# A nanobody against a Sphingomonadales response regulatory domain-containing protein

Target sequence: MYLVEDDEAVARSLMVLLQMRDLKVDHFASADAFLRRRPQLPRGCVLLDVCLPGMDGLSALRELRRQSCDWPVIMMTGHAEFDLEVDAKRLGATKILEKPFAPDVLFAELDEVLGLVVA

Starting nanobody, numbered sequentially along the chain: QVQLQESGGGLVQAGGSLRLSCKASGIIVSEDLMTWYRQAPGKERELVALILNTGYTATVDSVKGRFTISRDNVQNTVYLEMNNLKPEDTAVYYCNAFVYKTLDDYWGQGTQVTVSS

Folding the sequences together gives this model.
């Protein structure tokens, strides 16, 4: 799976938590870096922060869908307002997590998404 | 100066228990990411357990239900309680601190745990 998060402390915590669940995680510090690599990456779930420097997470999701990428996307946001939720759902975000969220909430969403990724 | 000192390792028979301690100085264990790793001979260092600054704890599946991580904020110490030990748990156990404010990692010198069959 892929983590798009610019905050190194948050990224480190999330990566260690995901490693506890035996998940292989590739981390990208920006949406631009992820989108540049995405065509060469295998299908996976994307954990995507909305608040990113440069291209924000909602814009990155829009670009993924413009490229016909249907990978599962879980958005992370500090402000889960109605307008953001509507826009993210219209762009096909699988889930939206409002920060701060408990690790068990993240794991429950990942269990659902990863169970659906199988053939 | 940051220092992590592990203790509590030793030789124990299979089915036995040990409690490891990681006493920290120069950091506050409740403010950082604290992790236990282990390294068996000829193997890579592997993750065992973590405790977040929020108090959330987790363990890898291979030790789930047998190992428990905890901390004592007054003594500035992190613990790894190991129960129902197996020979495959034999390793050097390391305490790690990741300091959020500086993005630095600190490691203890390790404590040997040996489980005899």
């Amino acid at each position: 799976m892929y983590l798009v998060e610019d905050d190194e402390a948050v990224a480190r915590s999330l990566m260690v938590l995901l490693q506890m669940r035996d998940l292989k995680v590739d981390h990208f510090a920006s949406a631009d870096a992820f989108l540049r690599r995405r065509p060469q990456l295998p299908r996976g779930c994307v954990l995507l922060d909305v608040c990113l420097p440069g291209m924000d997470g909602l814009s990155a999701l829009r670009e993924l869908r413009r490229q016909s990428c249907d990978w599962p996307v879980i958005m992370m946001t500090g402000h889960a307002e109605f307008d953001l939720e509507v826009d993210a759902k219209r762009l096909g975000a699988t889930k939206i997590l409002e920060k701060p969220f408990a690790p068990d909430v993240l794991f429950a969403e990942l269990d659902e998404v990863l169970g659906l990724v199988v053939a | 100066q940051v220092q992590l000192q592990e203790s509590g390792g030793g030789l124990v028979q299979a089915g036995g228990s040990l409690r490891l301690s990681c006493k920290a100085s120069g950091i506050i264990v409740s403010e950082d990411l604290m992790t236990w790793y282990r390294q068996a001979p000829g193997k890579e260092r592997e993750l065992v357990a973590l405790i977040l600054n929020t108090g959330y704890t987790a363990t890898v599946d291979s030790v789930k239900g047998r190992f428990t991580i905890s901390r004592d904020n007054v003594q500035n110490t992190v613990y790894l309680e190991m129960n129902n030990l197996k020979p495959e748990d034999t390793a050097v156990y390391y305490c790690n601190a990741f300091v959020y404010k500086t993005l630095d990692d600190y490691w203890g010198q390790g404590t040997q745990v040996t489980v005899s069959s």

All structures and changes in binding described here came from computation, not from measurement.

## CDR1, CDR2 and the target's hydrophobic surface

Step 1, Y56T, was predicted to be very damaging. Tyr56, in the binder's CDR2, had rested against the target's Leu17 and Pro103 and hydrogen-bonded to its Asp104. With threonine, no reliable complex emerged, perhaps because the short side chain could not replace the ring's broad surface.

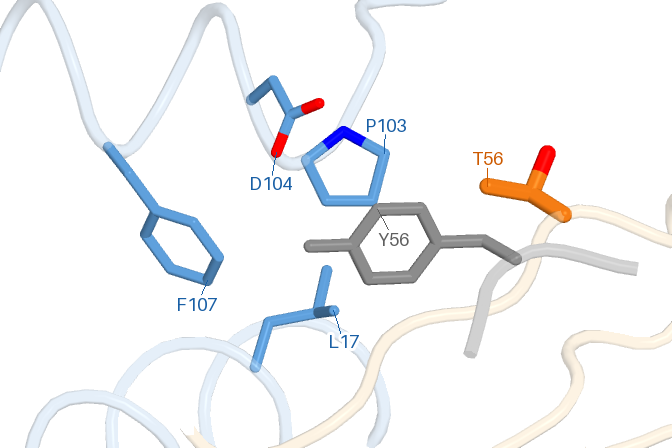
Y56T near target Leu17, Pro103, Asp104 and Phe107, with the old side chain gray, the new one orange and target residues blue. The close-ups each come from a single predicted structure, whose polar contacts are dashed; the text counts only contacts that most of the models share.

In step 2, L33E, computed binding went down. The binder's Leu33, in CDR1, had touched target Val16, and the glutamate variant could not be placed with confidence. A charge was probably a poor match for that nonpolar neighbor.

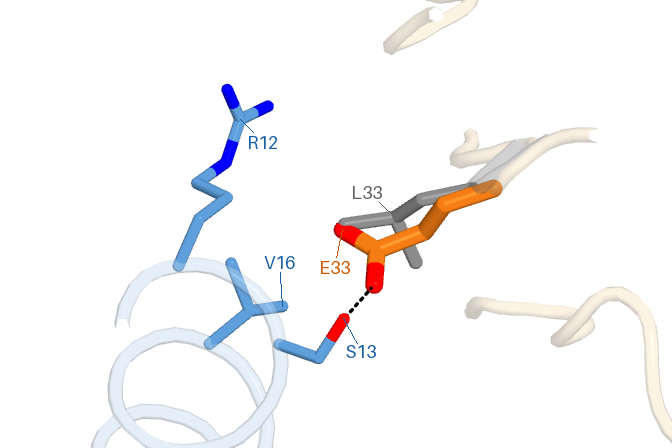
L33E beside target Arg12, Ser13 and Val16.

L50D, in step 3, was expected to reduce affinity sharply. Leu50 in CDR2 had lain against Val16, Leu17 and Met20, a hydrophobic patch on a target helix. Aspartate left the binding mode unresolved, plausibly because burying a carboxylate there would strip away its water without supplying a partner.

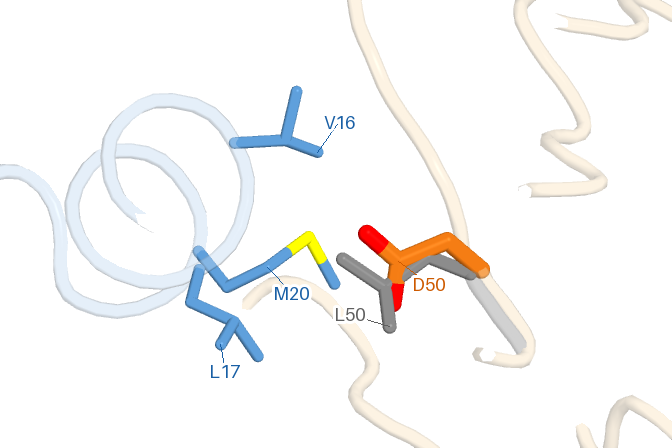
L50D laid onto the earlier design's pose, with target Val16, Leu17 and Met20.

Step 4 tried Y56S, which was predicted to diminish binding. Serine kept the contact with target Pro103 but lost Leu17 and the hydrogen bond to Asp104, while the binder's Leu52 traded Leu17 for Pro103. A small side chain could evidently sit here, though it covered less of the target than tyrosine.

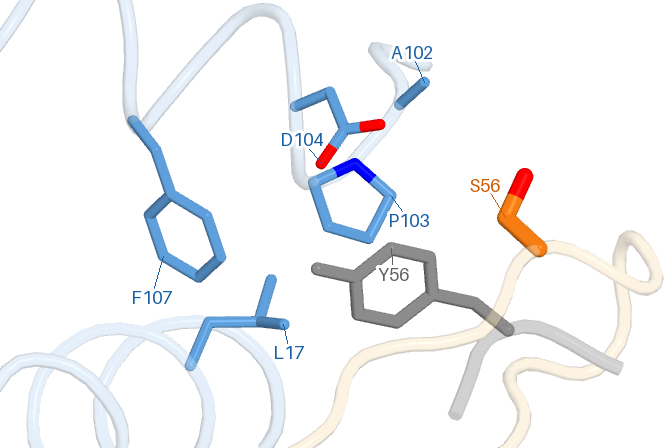
Y56S among target Leu17, Ala102, Pro103, Asp104 and Phe107.

## CDR3, CDR2 and the region around Arg12

The swap in step 5, N96I, was predicted to be harmful. Asn96 in the binder's CDR3 had only grazed target Arg12, and isoleucine made no consistent contact with the target. So small a change in contacts did not explain the loss.

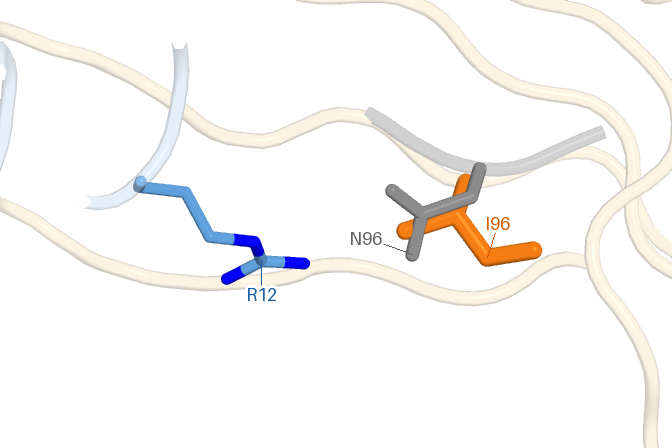
N96I near target Arg12.

Computed binding fell steeply in step 6, with L52I/D105I. In the baseline, still the starting nanobody, Leu52 in CDR2 touched target Leu17, and Asp105 in CDR3 formed a salt bridge with target Arg12. The variant had no dependable pose. Losing the charge pair was a plausible cause, but the altered branching at position 52 could also have mattered.

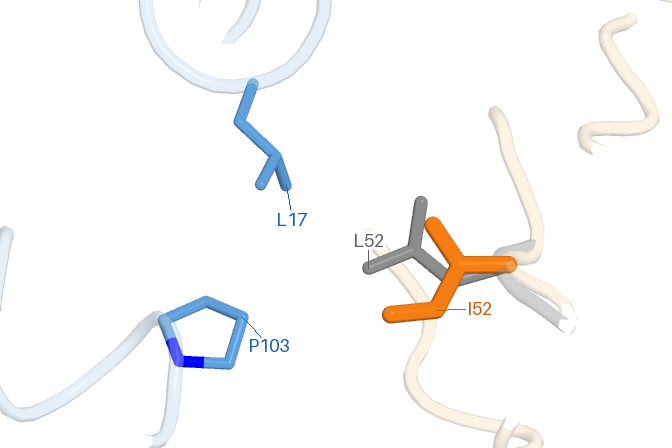
L52I laid onto the earlier design's pose, with target Leu17 and Pro103.

Step 7 made D105Y alone, and it was predicted to be severely damaging. Tyrosine removed the negative charge that had paired with target Arg12, and no convincing complex formed. Although aromatic rings can stack against arginine, this position appeared to need an acid.

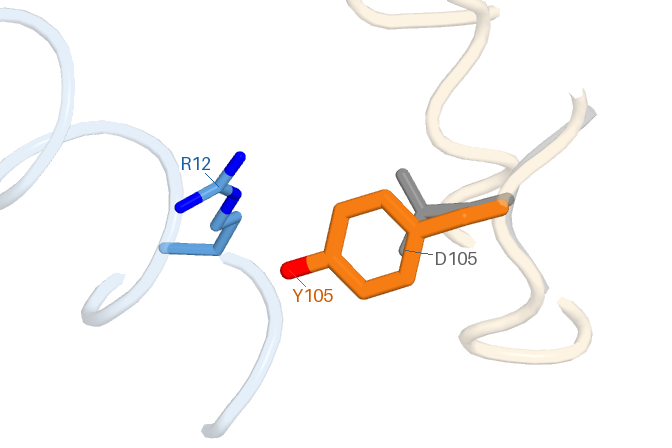
D105Y next to target Arg12.

F98L, step 8, was expected to reduce affinity greatly. The binder's Phe98, in CDR3, had lain against target Ala9 and Arg12, whereas the leucine variant found no well-defined position on the target. Hydrophobicity alone seemed insufficient, and a flat ring may have suited the arginine better.

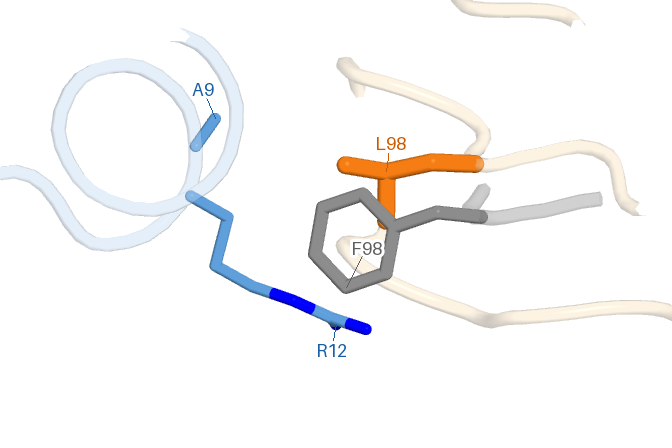
F98L with target Ala9 and Arg12.

## The Pro103 region and the neighboring helix

With Y56I in step 9, computed binding dropped a long way. Tyrosine's contacts with target Leu17, Pro103 and Asp104 gave way to an uncertain pose. Isoleucine and threonine had both fared worse than serine, suggesting that branching close to the backbone added to the cost of losing the ring.

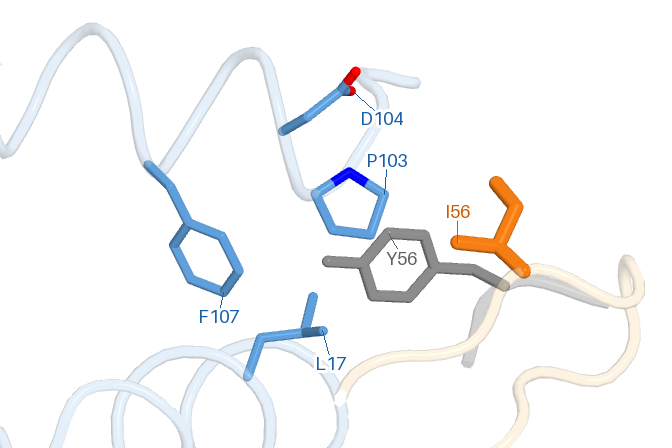
Y56I near target Leu17, Pro103, Asp104 and Phe107.

Step 10, L50V/D105E, was predicted to boost binding. Val50 kept target Val16 and Met20 but no longer reached Leu17, and the binder's Ala58 lost its contact with Met20. Glu105 preserved the salt bridge to target Arg12 with a longer side chain. Both swaps conserved the local chemistry and may have eased the fit, but neither was tested alone. The pair became part of the baseline.

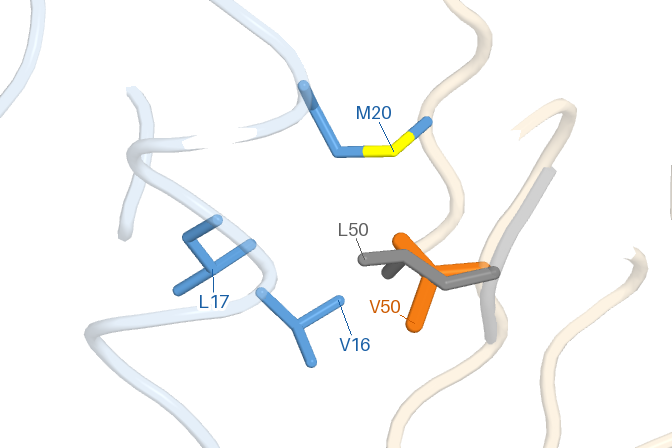
L50V against target Val16, Leu17 and Met20.

In step 11, L33H/E105F was predicted to be highly damaging. The binder's Leu33 now lay against target Arg12, the residue with which Glu105 paired, so both swaps disturbed the surroundings of one arginine. No trustworthy pose resulted. This fitted the earlier losses on removing the acid at 105, though histidine's share remained unknown.

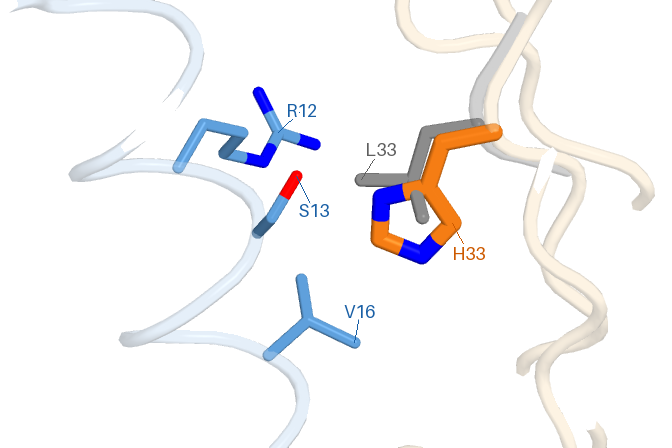
L33H laid onto the earlier design's pose, with target Arg12, Ser13 and Val16.

Y56W, in step 12, was expected to enhance affinity. Tryptophan gave up tyrosine's Leu17 contact and Asp104 hydrogen bond, and instead spread along the target's Pro100, Phe101, Ala102 and Pro103. The binder's Ala58 also gained a contact with target Phe107. The larger ring probably suited this nonpolar stretch well enough to outweigh the lost bond, and Trp56 was carried forward.

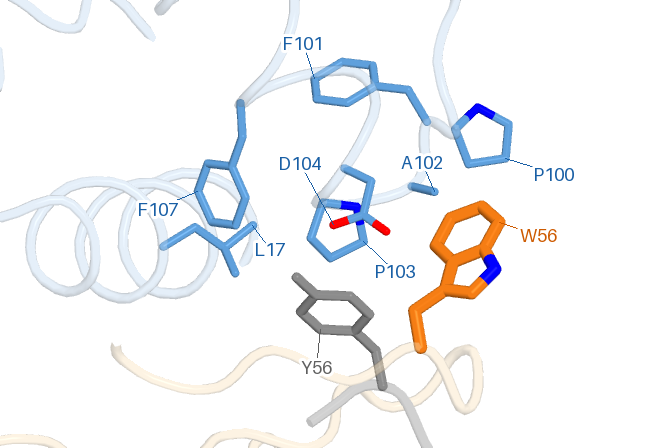
Y56W with target Leu17, the stretch from Pro100 to Asp104, and Phe107.

Computed binding went down in step 13, with V50M. Methionine retained valine's contacts with target Val16 and Met20 and reached Leu17 as well, so the contacts alone did not account for the decline. The longer, more flexible chain may have crowded the site or been costly to hold still.

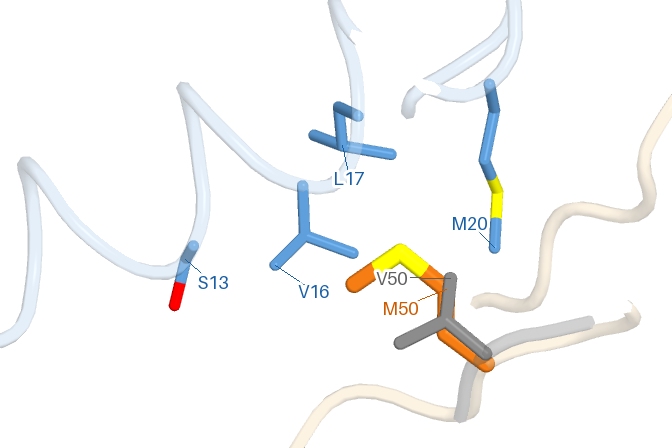
V50M beside target Ser13, Val16, Leu17 and Met20.

## Contacts along the CDR3 and CDR2 loops

Step 14 introduced Y100M, which was predicted to be helpful. Tyr100 in the binder's CDR3 had touched target Ala9 and hydrogen-bonded to Ser13. Methionine kept Ala9 and lost the bond, while the binder's Leu33 picked up a contact with Ser13. A slimmer side chain may have let the surfaces settle together more comfortably. Met100 joined the baseline.

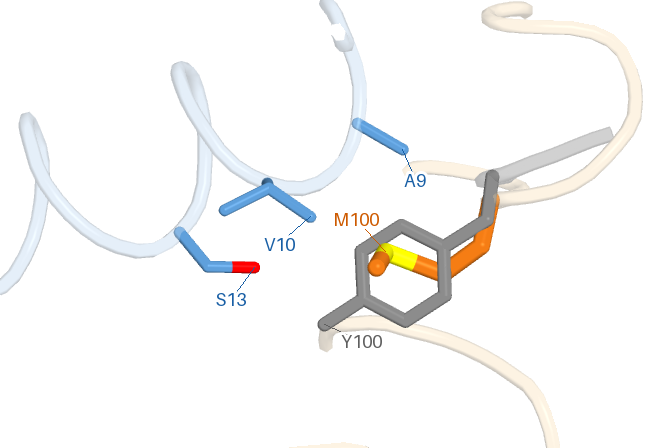
Y100M near target Ala9, Val10 and Ser13.

A58Y/M100Y, step 15, was predicted to diminish binding substantially. Tyr58 in CDR2 added target Met20 and Arg21 to alanine's contact with Phe107, and Tyr100 restored the hydrogen bond to Ser13. However, the binder's Leu33 lost Ser13, and its framework residue Asp61 lost a salt bridge to Arg21. The reversal at 100 undid the previous step's swap, and the bulk at 58 may have displaced the charge pair, but Tyr58 was never tested alone.

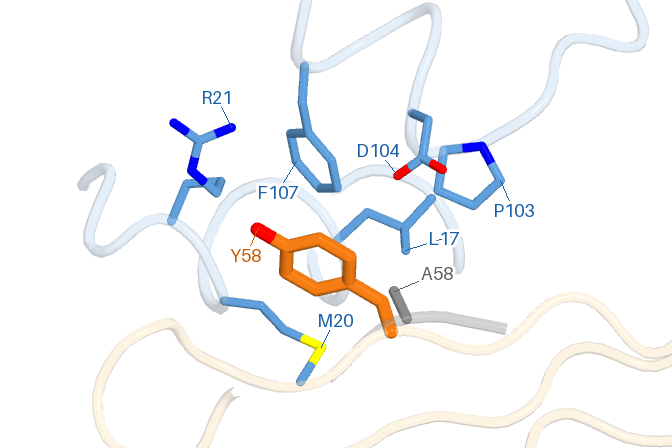
A58Y among target Leu17, Met20, Arg21, Pro103, Asp104 and Phe107.

Step 16, W56I, sent computed binding far down. Of the target stretch that tryptophan had covered, isoleucine touched only Pro103, and the binder's Ala58 lost Phe107. As with the other non-aromatic residues tried here, too little surface seemed to remain against the target.

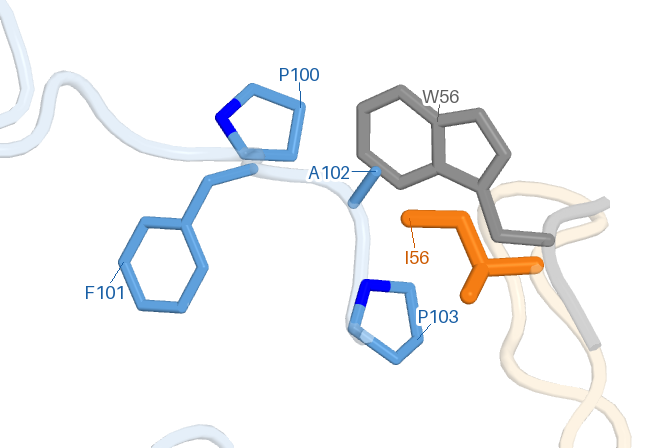
W56I along target Pro100, Phe101, Ala102 and Pro103.

In step 17, L52P/T57I was expected to reduce affinity markedly. In the binder's CDR2, Leu52 had rested on target Pro103 and Thr57 had just brushed it. The variant could not be docked with any certainty. Proline restricts the backbone and may have distorted the loop carrying Trp56, although the two swaps could not be separated.

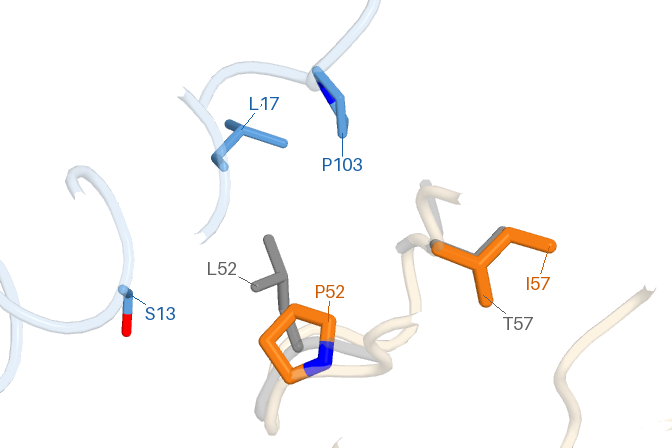
L52P/T57I with target Ser13, Leu17 and Pro103.

F98D, in step 18, was predicted to be harmful. Aspartate stayed against target Arg12 and formed a salt bridge with it, but lost phenylalanine's contact with Ala9. The binder's Leu33 regained Val16. With Glu105 already paired to that arginine, another acid apparently could not make up for the missing ring.

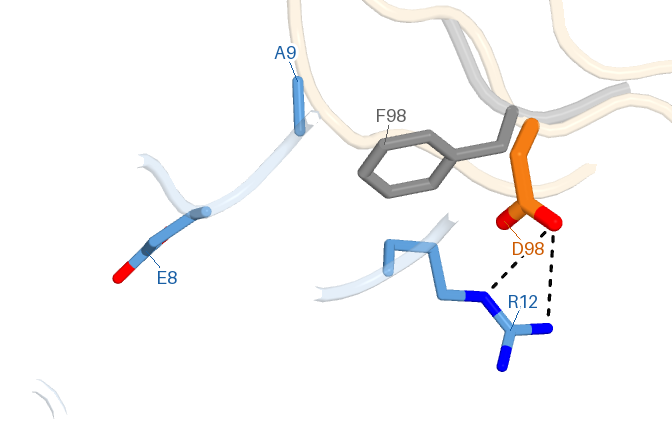
F98D near target Glu8, Ala9 and Arg12.

## The design and its interface

The best design was the baseline from step 14, carrying L50V/Y56W/Y100M/D105E. It was predicted to bind far better than the starting nanobody, with moderate confidence in the modelled interface.

Final sequence: QVQLQESGGGLVQAGGSLRLSCKASGIIVSEDLMTWYRQAPGKERELVAVILNTGWTATVDSVKGRFTISRDNVQNTVYLEMNNLKPEDTAVYYCNAFVMKTLDEYWGQGTQVTVSS

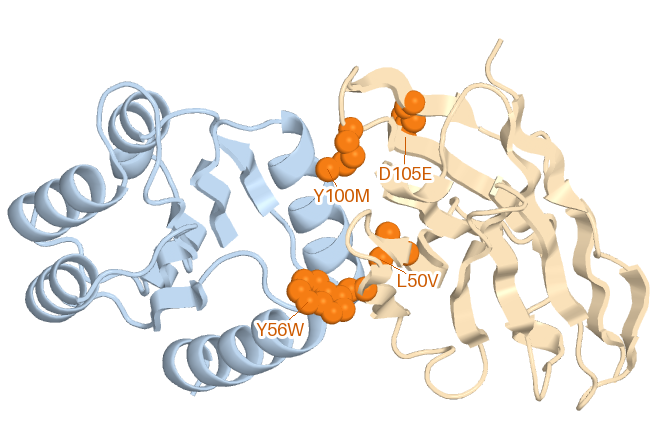
The whole final complex, with the target pale blue, the binder pale orange and side chains that differ from the start as orange spheres.

The predictions favored nonpolar side chains over the target's Val16 and Met20. Binder Val50 covered these together with the framework's Leu47 and Val60, which were never varied. At position 50, aspartate was strongly disfavored and methionine did worse than valine. Against the target's Pro100 to Pro103, the preference was for a large aromatic at binder position 56, with tryptophan ahead of tyrosine and well clear of isoleucine. Leu52 and Ala58 flanked it, touching target Pro103 and Phe107.

Around target Arg12, the predictions favored an acid at binder position 105, phenylalanine at 98, leucine at 33 and the original asparagine at 96. Target Ala9 was covered by the binder's Phe98, Leu103 and Met100, with methionine preferred to tyrosine at 100. Binder Asp61 supplied a further salt bridge, to target Arg21.

The changes to avoid were removing the acid at 105, giving up the rings at 56 or 98, and putting a negative charge at 33 or 50. Tyrosine at 58 and proline at 52 were suspect, though each appeared only in a double swap. Extra contacts were no guarantee of better computed binding, and the swaps to Trp56 and Met100 each improved it while giving up a hydrogen bond.